Scientist: The target is a TetR/AcrR family transcriptional regulator from Tabrizicola, possibly just one domain: MKPQDGRARLGREYWVKAGLRALVDGGILAVRVEPLAREIGATKGSFYWHFKDLADLHQAMLELWEEVATHAITRAVRASGRDARGQLDLLIALASAPPGPTFGGAAIEPALRDWGRSDPRARAAVERVDRQRLADVQGFLRDAGLAEAEVTPNAHLIYAAVIGFETLRLTTAVDMHDGLRRLVSRLFGQGGG

The starting design is an 88-residue minibinder: DDDDIEDKLLLTEVLADIIFGLYSERYQRQAGDPDVTPEDLDRFLRRMIEAMRRLLRMARAAIEGDDEEFRRALRNLQRLVDEVYGLD

In silico complex, binder last:
């Protein structure tokens, strides 16, 4: 073993991602230094090299989730080179993807909301993510030419549908992409929507 | 700079997670379908390998500061997303 297996930044991120997985598996009380160390093959001392305490890890977990849940996706869509409607369609496609395991997996969204019921920092992060996602959807709808009076109500419907599909997919087979695509198509198409 | 590289590498990692999720779901659907041949699964695997190659090109472009190649690799990867959903 070498002290620089993974750079200091990369080693820190292993802890944060393991924290997100533990949060999904057993809530915030499952986020504990020794179990995380065992999962990632690290030591308790290595934890304190990266984090002052567990609260510091909690904050880093929220920061990573917020960036992944909002800014990374929007940057990918805006950098696509597609026109406004194509960007909206891409956003729907990426949002509909079943999550891989890297950032907590399929139940990360409900786990963050649950944590926010008892922790003001987590609550604030969830509130910021909801606000940013709604603002982003509104922007994409507006850019694609939706009438201003229709922008906010339909952003609310689309985002509510996303949350609903994320919940349903944990317990039953749903086609999230097809559902969201049809919802969006009716907003812009009149020819057989 | 180091912050720009970090942001691009995080974006690459987010897309890798998305691609893994999409291809894993599609594989499970195909593997459970009695009409799917070994040749169909081989073609599917080749597409997964191509997606991984595109992700590696994104990561390399990010490290090298090649913004044009990063955006090109990103667009190529996004076309694979369209193909999985049948939007091409």
């Amino acid at each position: 073993m070498k002290p620089q297996d993974g750079r200091a930044r990369l080693g820190r991120e292993y802890w944060v991602k393991a924290g997100l997985r533990a949060l999904v598996d057993g809530g915030i009380l499952a986020v504990r230094v020794e179990p995380l160390a065992r999962e990632i093959g690290a030591t308790k001392g290595s934890f304190y090299w990266h984090f002052k305490d567990l609260a510091d890890l909690h904050q880093a977990m929220l920061e990573l989730w917020e960036e992944v849940a909002t800014h990374a996706i929007t940057r990918a869509v805006r950098a696509s080179g597609r026109d406004a409607r194509g960007q909206l369609d891409l956003l729907i496609a990426l949002a509909s993807a079943p999550p891989g395991p890297t950032f907590g997996g399929a139940a990360i969204e409900p786990a963050l909301r649950d944590w926010g019921r008892s922790d003001p920092r987590a609550r604030a992060a969830v509130e910021r993510v909801d606000r940013q996602r709604l603002a982003d959807v509104q922007g994409f709808l507006r850019d694609a030419g939706l009438a201003e009076a229709e922008v906010t109500p339909n952003a609310h419907l689309i985002y509510a549908a996303v949350i609903g599909f994320e919940t349903l997919r944990l317990t039953t087979a749903v086609d999230m992409h097809d559902g969201l695509r049809r919802l969006v198509s009716r907003l812009f198409g009149q020819g057989g929507g | 700079d180091d912050d720009d590289i970090e942001d691009k590498l995080l974006l690459t990692e987010v897309l890798a997670d998305i691609i893994f999720g999409l291809y894993s779901e599609r594989y499970q659907r195909q593997a459970g379908d009695p009409d799917v041949t070994p040749e169909d699964l081989d073609r599917f695997l080749r597409r997964m390998i191509e997606a991984m190659r595109r992700l590696l090109r994104m990561a390399r472009a990010a490290i090298e500061g090649d913004d044009e190649e990063f955006r090109r690799a990103l667009r190529n990867l996004q076309r694979l997303v369209d193909e999985v959903y049948g939007l091409d």

Where does it sit?

Colleague: Its first and third helices meet the target's helical face around A72, A76 and L94, and the loop from A97 to F103. All structures and changes in binding here are computed, not measured.

Scientist: How does a candidate with F to H at position 20, L to Q at 22 and L to F at 74 fare?

Colleague: Far worse than the start, by prediction. In the first helix, H20 only grazes target P101, which phenylalanine rested against, and position 22 remains marginal. In the third, F74 reaches target A79 as well as A76, but binder Q78 loses its hydrogen bonds. No replacement can be blamed alone.

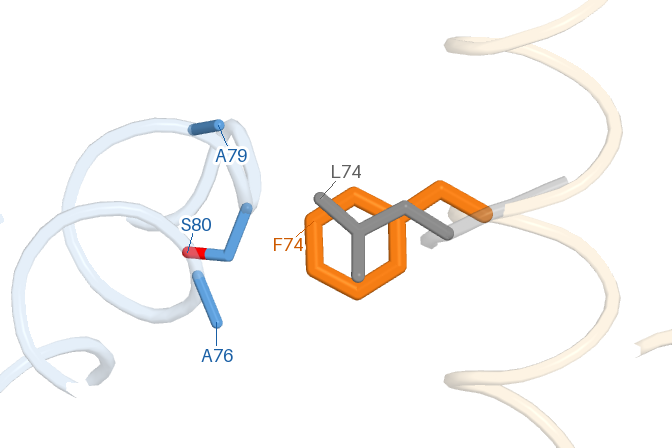
L to F at position 74 near target A76, A79 and S80, with the old side chain gray, the new orange and target residues blue. Dashes in these pictures mark polar contacts in a single prediction; the description keeps to bonds found in a majority of the models.

Scientist: Does D to Y at position 2, with L to H at 10 and D to E at 82, gain or lose affinity?

Colleague: It loses predicted affinity. H10 hydrogen-bonds to target E13 but gives up leucine's contact with target E67 and F103. Y2 hardly reaches the target, and E82 keeps the salt bridge to target R82.

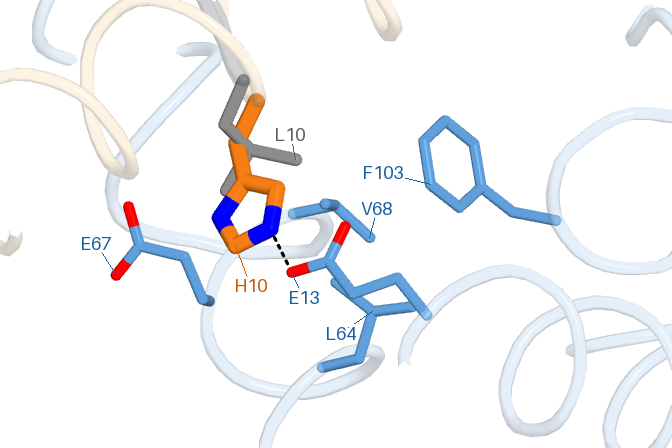
L to H at position 10 near target E13, E67 and F103.

Scientist: What's the outcome of R to A at position 75?

Colleague: No meaningful shift is predicted. The arginine lies against target S80 and alanine makes no lasting contact, so that touch seems dispensable. We keep the starting design.

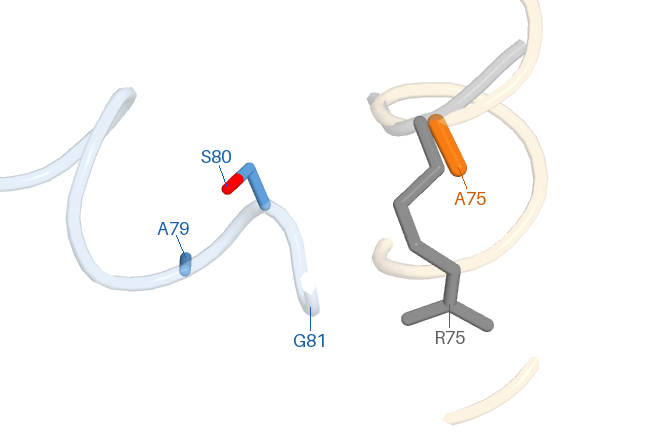
R to A at position 75 near target A79, S80 and G81.

Scientist: How would you categorise Q to I at position 78?

Colleague: Affinity-enhancing, as modelled. Isoleucine gives up glutamine's hydrogen bonds to target A76 and R82 but stays against S80 and L90, while binder I18 gains target I73. A nonpolar side chain plausibly suits the neighbouring leucine. This becomes the working design.

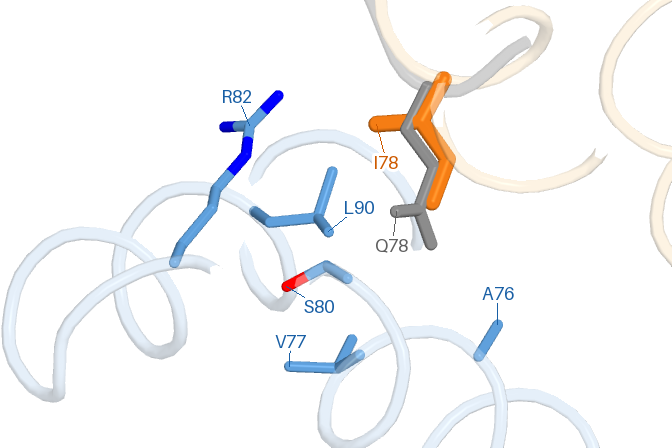
Q to I at position 78 near target A76, S80, R82 and L90.

Scientist: Say we put in L to E at position 22. Gain, loss or no real change?

Colleague: A predicted loss. Leucine rests on target A97, whereas glutamate merely brushes A97 and P98, and binder E25 slips off P98. This nonpolar stretch of loop probably offers a charge little in return.

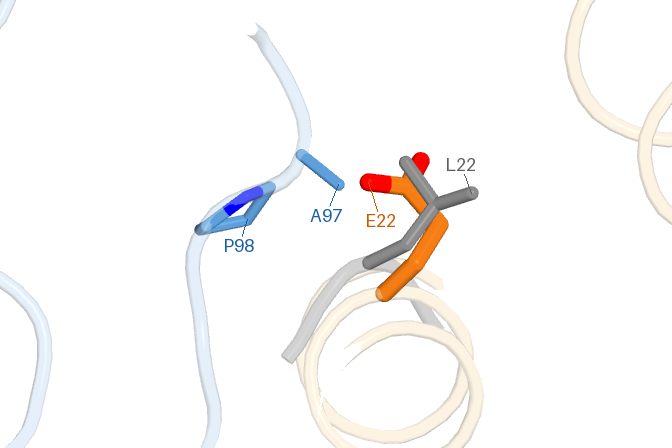
L to E at position 22 beside target A97 and P98.

Scientist: Could D to E at position 82, alone, tighten the hold?

Colleague: No, the computed hold stays similar. The longer acid keeps the salt bridge to target R82 and leans against it, with no evident benefit. Aspartate stays.

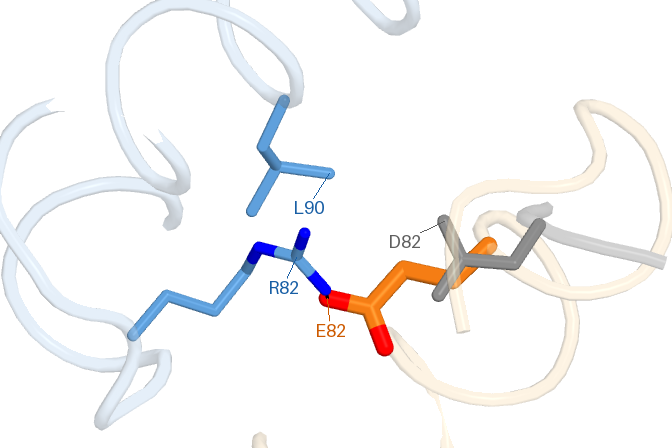
D to E at position 82 near target R82 and L90.

Scientist: How does D to G at position 17 fare, with L to T at 22 and D to N at 82?

Colleague: Far worse, in the prediction. Binder D17 hydrogen-bonds to target G100 and T102 and nestles against F103; glycine retains just a faint touch on G100. T22 loosens from target A97, and neutral N82 forfeits the salt bridge. Losing the loop anchor is a likely cause, though it isn't isolated.

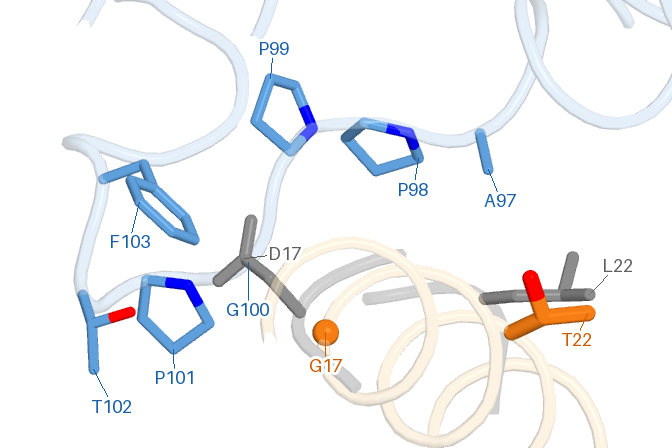
D to G at position 17 and L to T at 22 along the target loop from A97 to F103.

Scientist: Is affinity gained or lost with L to R at position 10, M to H at 48 and I to Y at 78?

Colleague: It is predicted to gain. R10 trades leucine's packing for a salt bridge with target E13, despite the like charge of target K17 nearby. Y78 keeps target S80 and L90 and adds a hydrogen bond to A76's backbone. Binder D7 also pairs with target R75, while position 48, in the second helix, stays off the interface. All three enter the working design, sharing the credit.

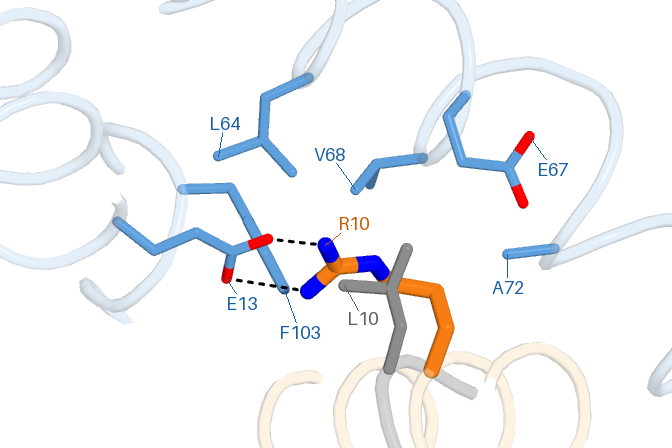
L to R at position 10 near target E13, L64, E67 and F103.

Scientist: What comes of D to G at position 2, L to M at 11, D to V at 17 and Y to V at 78?

Colleague: A reduction in predicted binding. V17 keeps the backbone pairing with target G100, but its side chain cannot hydrogen-bond to T102. The smaller V78 retains only target L90. M11 touches what leucine did, and position 2 touches nothing.

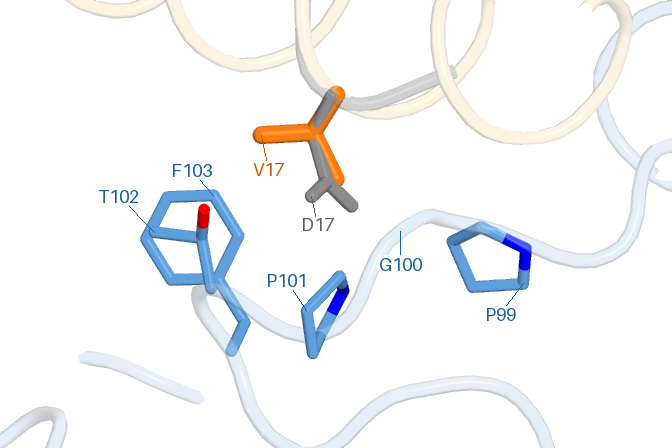
D to V at position 17 beside target G100, T102 and F103.

Scientist: Where would you class D to E at position 17, L to W at 74, R to I at 75 and Y to N at 78?

Colleague: As affinity-neutral in the model, so none is kept. E17 still hydrogen-bonds to target T102 but no longer to G100. W74 spreads from target A79 to A76 and L90, I75 meets target G81, and N78 swaps its bond with target A76 for bonds with S80 and R82. Gains and losses may cancel.

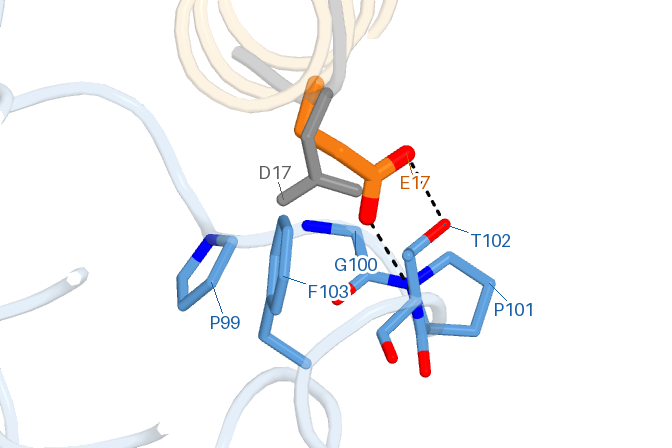
D to E at position 17 beside target G100, T102 and F103.

Scientist: Suppose we introduce D to N at position 17, V to I at 81 and D to E at 82. Gain or loss?

Colleague: Loss is the prediction. N17 preserves aspartate's loop contacts, and I81 skims target L94. E82 bridges to target R82, which D82 doesn't in the current working design. However, binder E6 loses its salt bridge with target R9. The local contacts don't explain the decline.

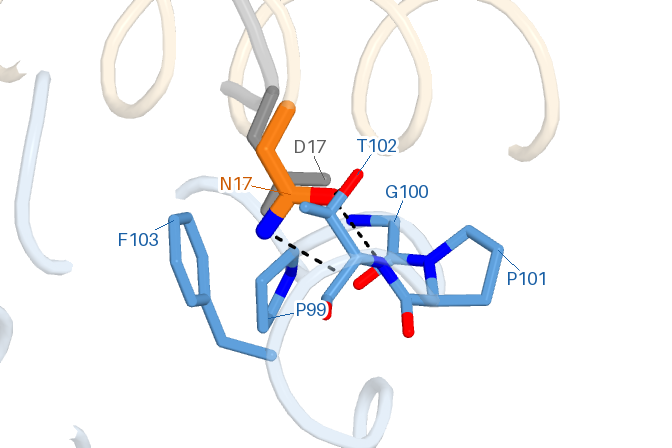
D to N at position 17 beside target G100, T102 and F103.

Scientist: Could D to E at position 82 by itself give this working design a tighter hold?

Colleague: No, the modelled hold is looser. E82 gains the bridge to target R82, but binder D7 loses its own to target R75. A replacement that was neutral earlier now costs something, so its effect apparently depends on the rest of the binder.

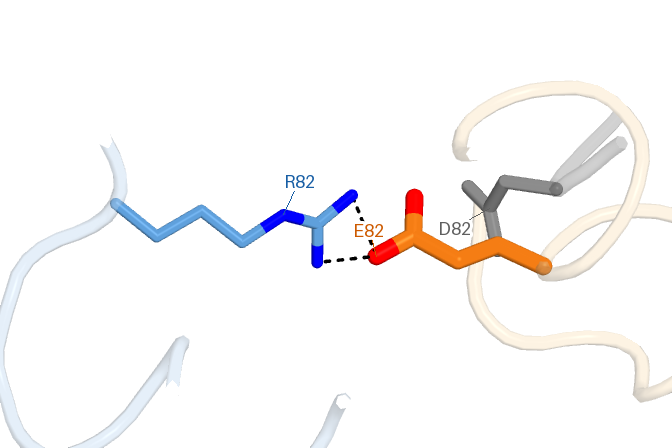
D to E at position 82 beside target R82.

Scientist: How about I to R at position 18, E to Y at 25, F to L at 44 and L to V at 87?

Colleague: That candidate is expected to fare worse. R18 exchanges nonpolar contact with target L94 for hydrogen bonds to the backbone of L94 and A97, perhaps a poor trade for a charge in such surroundings. Y25 still meets target P98, V87 adds target H177, and position 44 makes no contact. Binder D7 again loses its salt bridge.

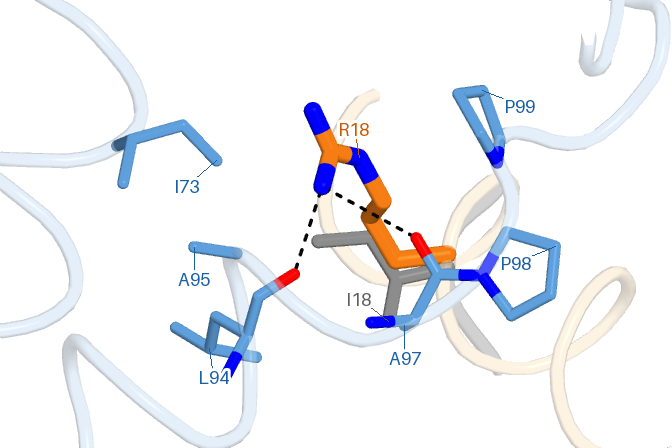
I to R at position 18 near target L94, A97 and P99.

Scientist: Do L to I at position 11, D to N at 17, E to D at 25 and R to D at 79 gain or lose affinity?

Colleague: They gain predicted affinity and join the working design. I11, N17 and D25 keep their predecessors' contacts. D79 scarcely reaches target R82, but removing a positive charge there may help binder D82, which now bridges to it. Binder Y78 and V81 also settle against target L94. N17 has appeared in a losing candidate too, so it cannot be singled out.

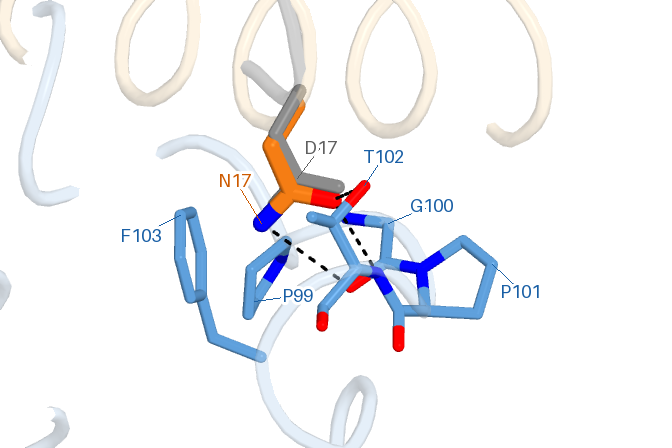
D to N at position 17 near the target loop from P99 to F103.

Scientist: What's the result of R to A at position 75, D to E at 82 and E to L at 83?

Colleague: A computed reduction. Position 75 remains peripheral, position 83 stays off the target, and E82 keeps the salt bridge. Binder D79 gains a bridge to target R82, while binder V81 leaves target L94. The cause is unclear from these contacts.

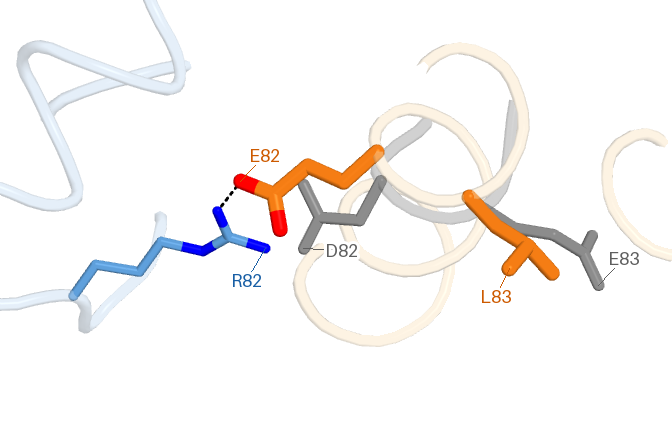
D to E at position 82 and E to L at 83 near target R82.

Scientist: How would you categorise I to M at position 11, I to V at 18, D to V at 25 and L to F at 74?

Colleague: Strongly affinity-reducing, by prediction. M11 and V25 keep the same partners, but the shorter V18 nearly loses target L94. F74 extends to target A76 and S80, while binder Y78 loses its hold on both. The ring may displace its neighbour, although tryptophan was tolerated at 74 alongside the smaller N78.

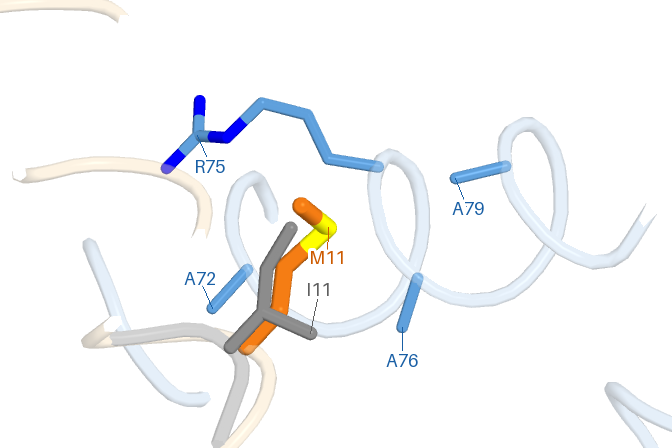
I to M at position 11 near target A72, R75, A76 and A79.

Scientist: Which design is best overall?

Colleague: The working design carrying R10, I11, N17, D25, H48, Y78 and D79. It is predicted to bind far better than the start, with a confidently modelled interface: DDDDIEDKLRITEVLANIIFGLYSDRYQRQAGDPDVTPEDLDRFLRRHIEAMRRLLRMARAAIEGDDEEFRRALRNLYDLVDEVYGLD

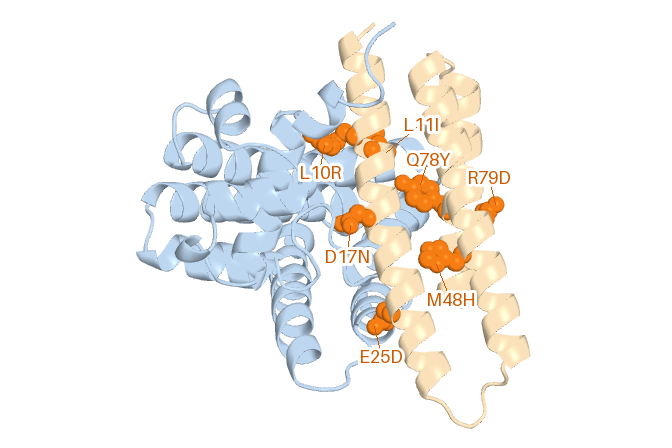
The final complex, with the target pale blue, the binder pale orange and side chains that differ from the start as orange spheres.

Scientist: What does this target want from a binder?

Colleague: The predictions favor asparagine or aspartate at binder position 17, hydrogen-bonding to target G100 and T102. They favor nonpolar side chains at binder 11, 14, 15, 18, 20, 22 and 81, covering target V68, A76, L94 and the loop. Binder 78 suits isoleucine or tyrosine against target L90, and binder Y85 holds the backbone of target A93 and A97. Binder D7, R10 and D82 pair with target R75, E13 and R82, respectively.

They argue against glutamate at binder 22, and lengthening the acid at 82 brings no predicted gain. Glycine or valine at 17, arginine at 18 and phenylalanine at 74 also look best avoided, though each appears only alongside other replacements.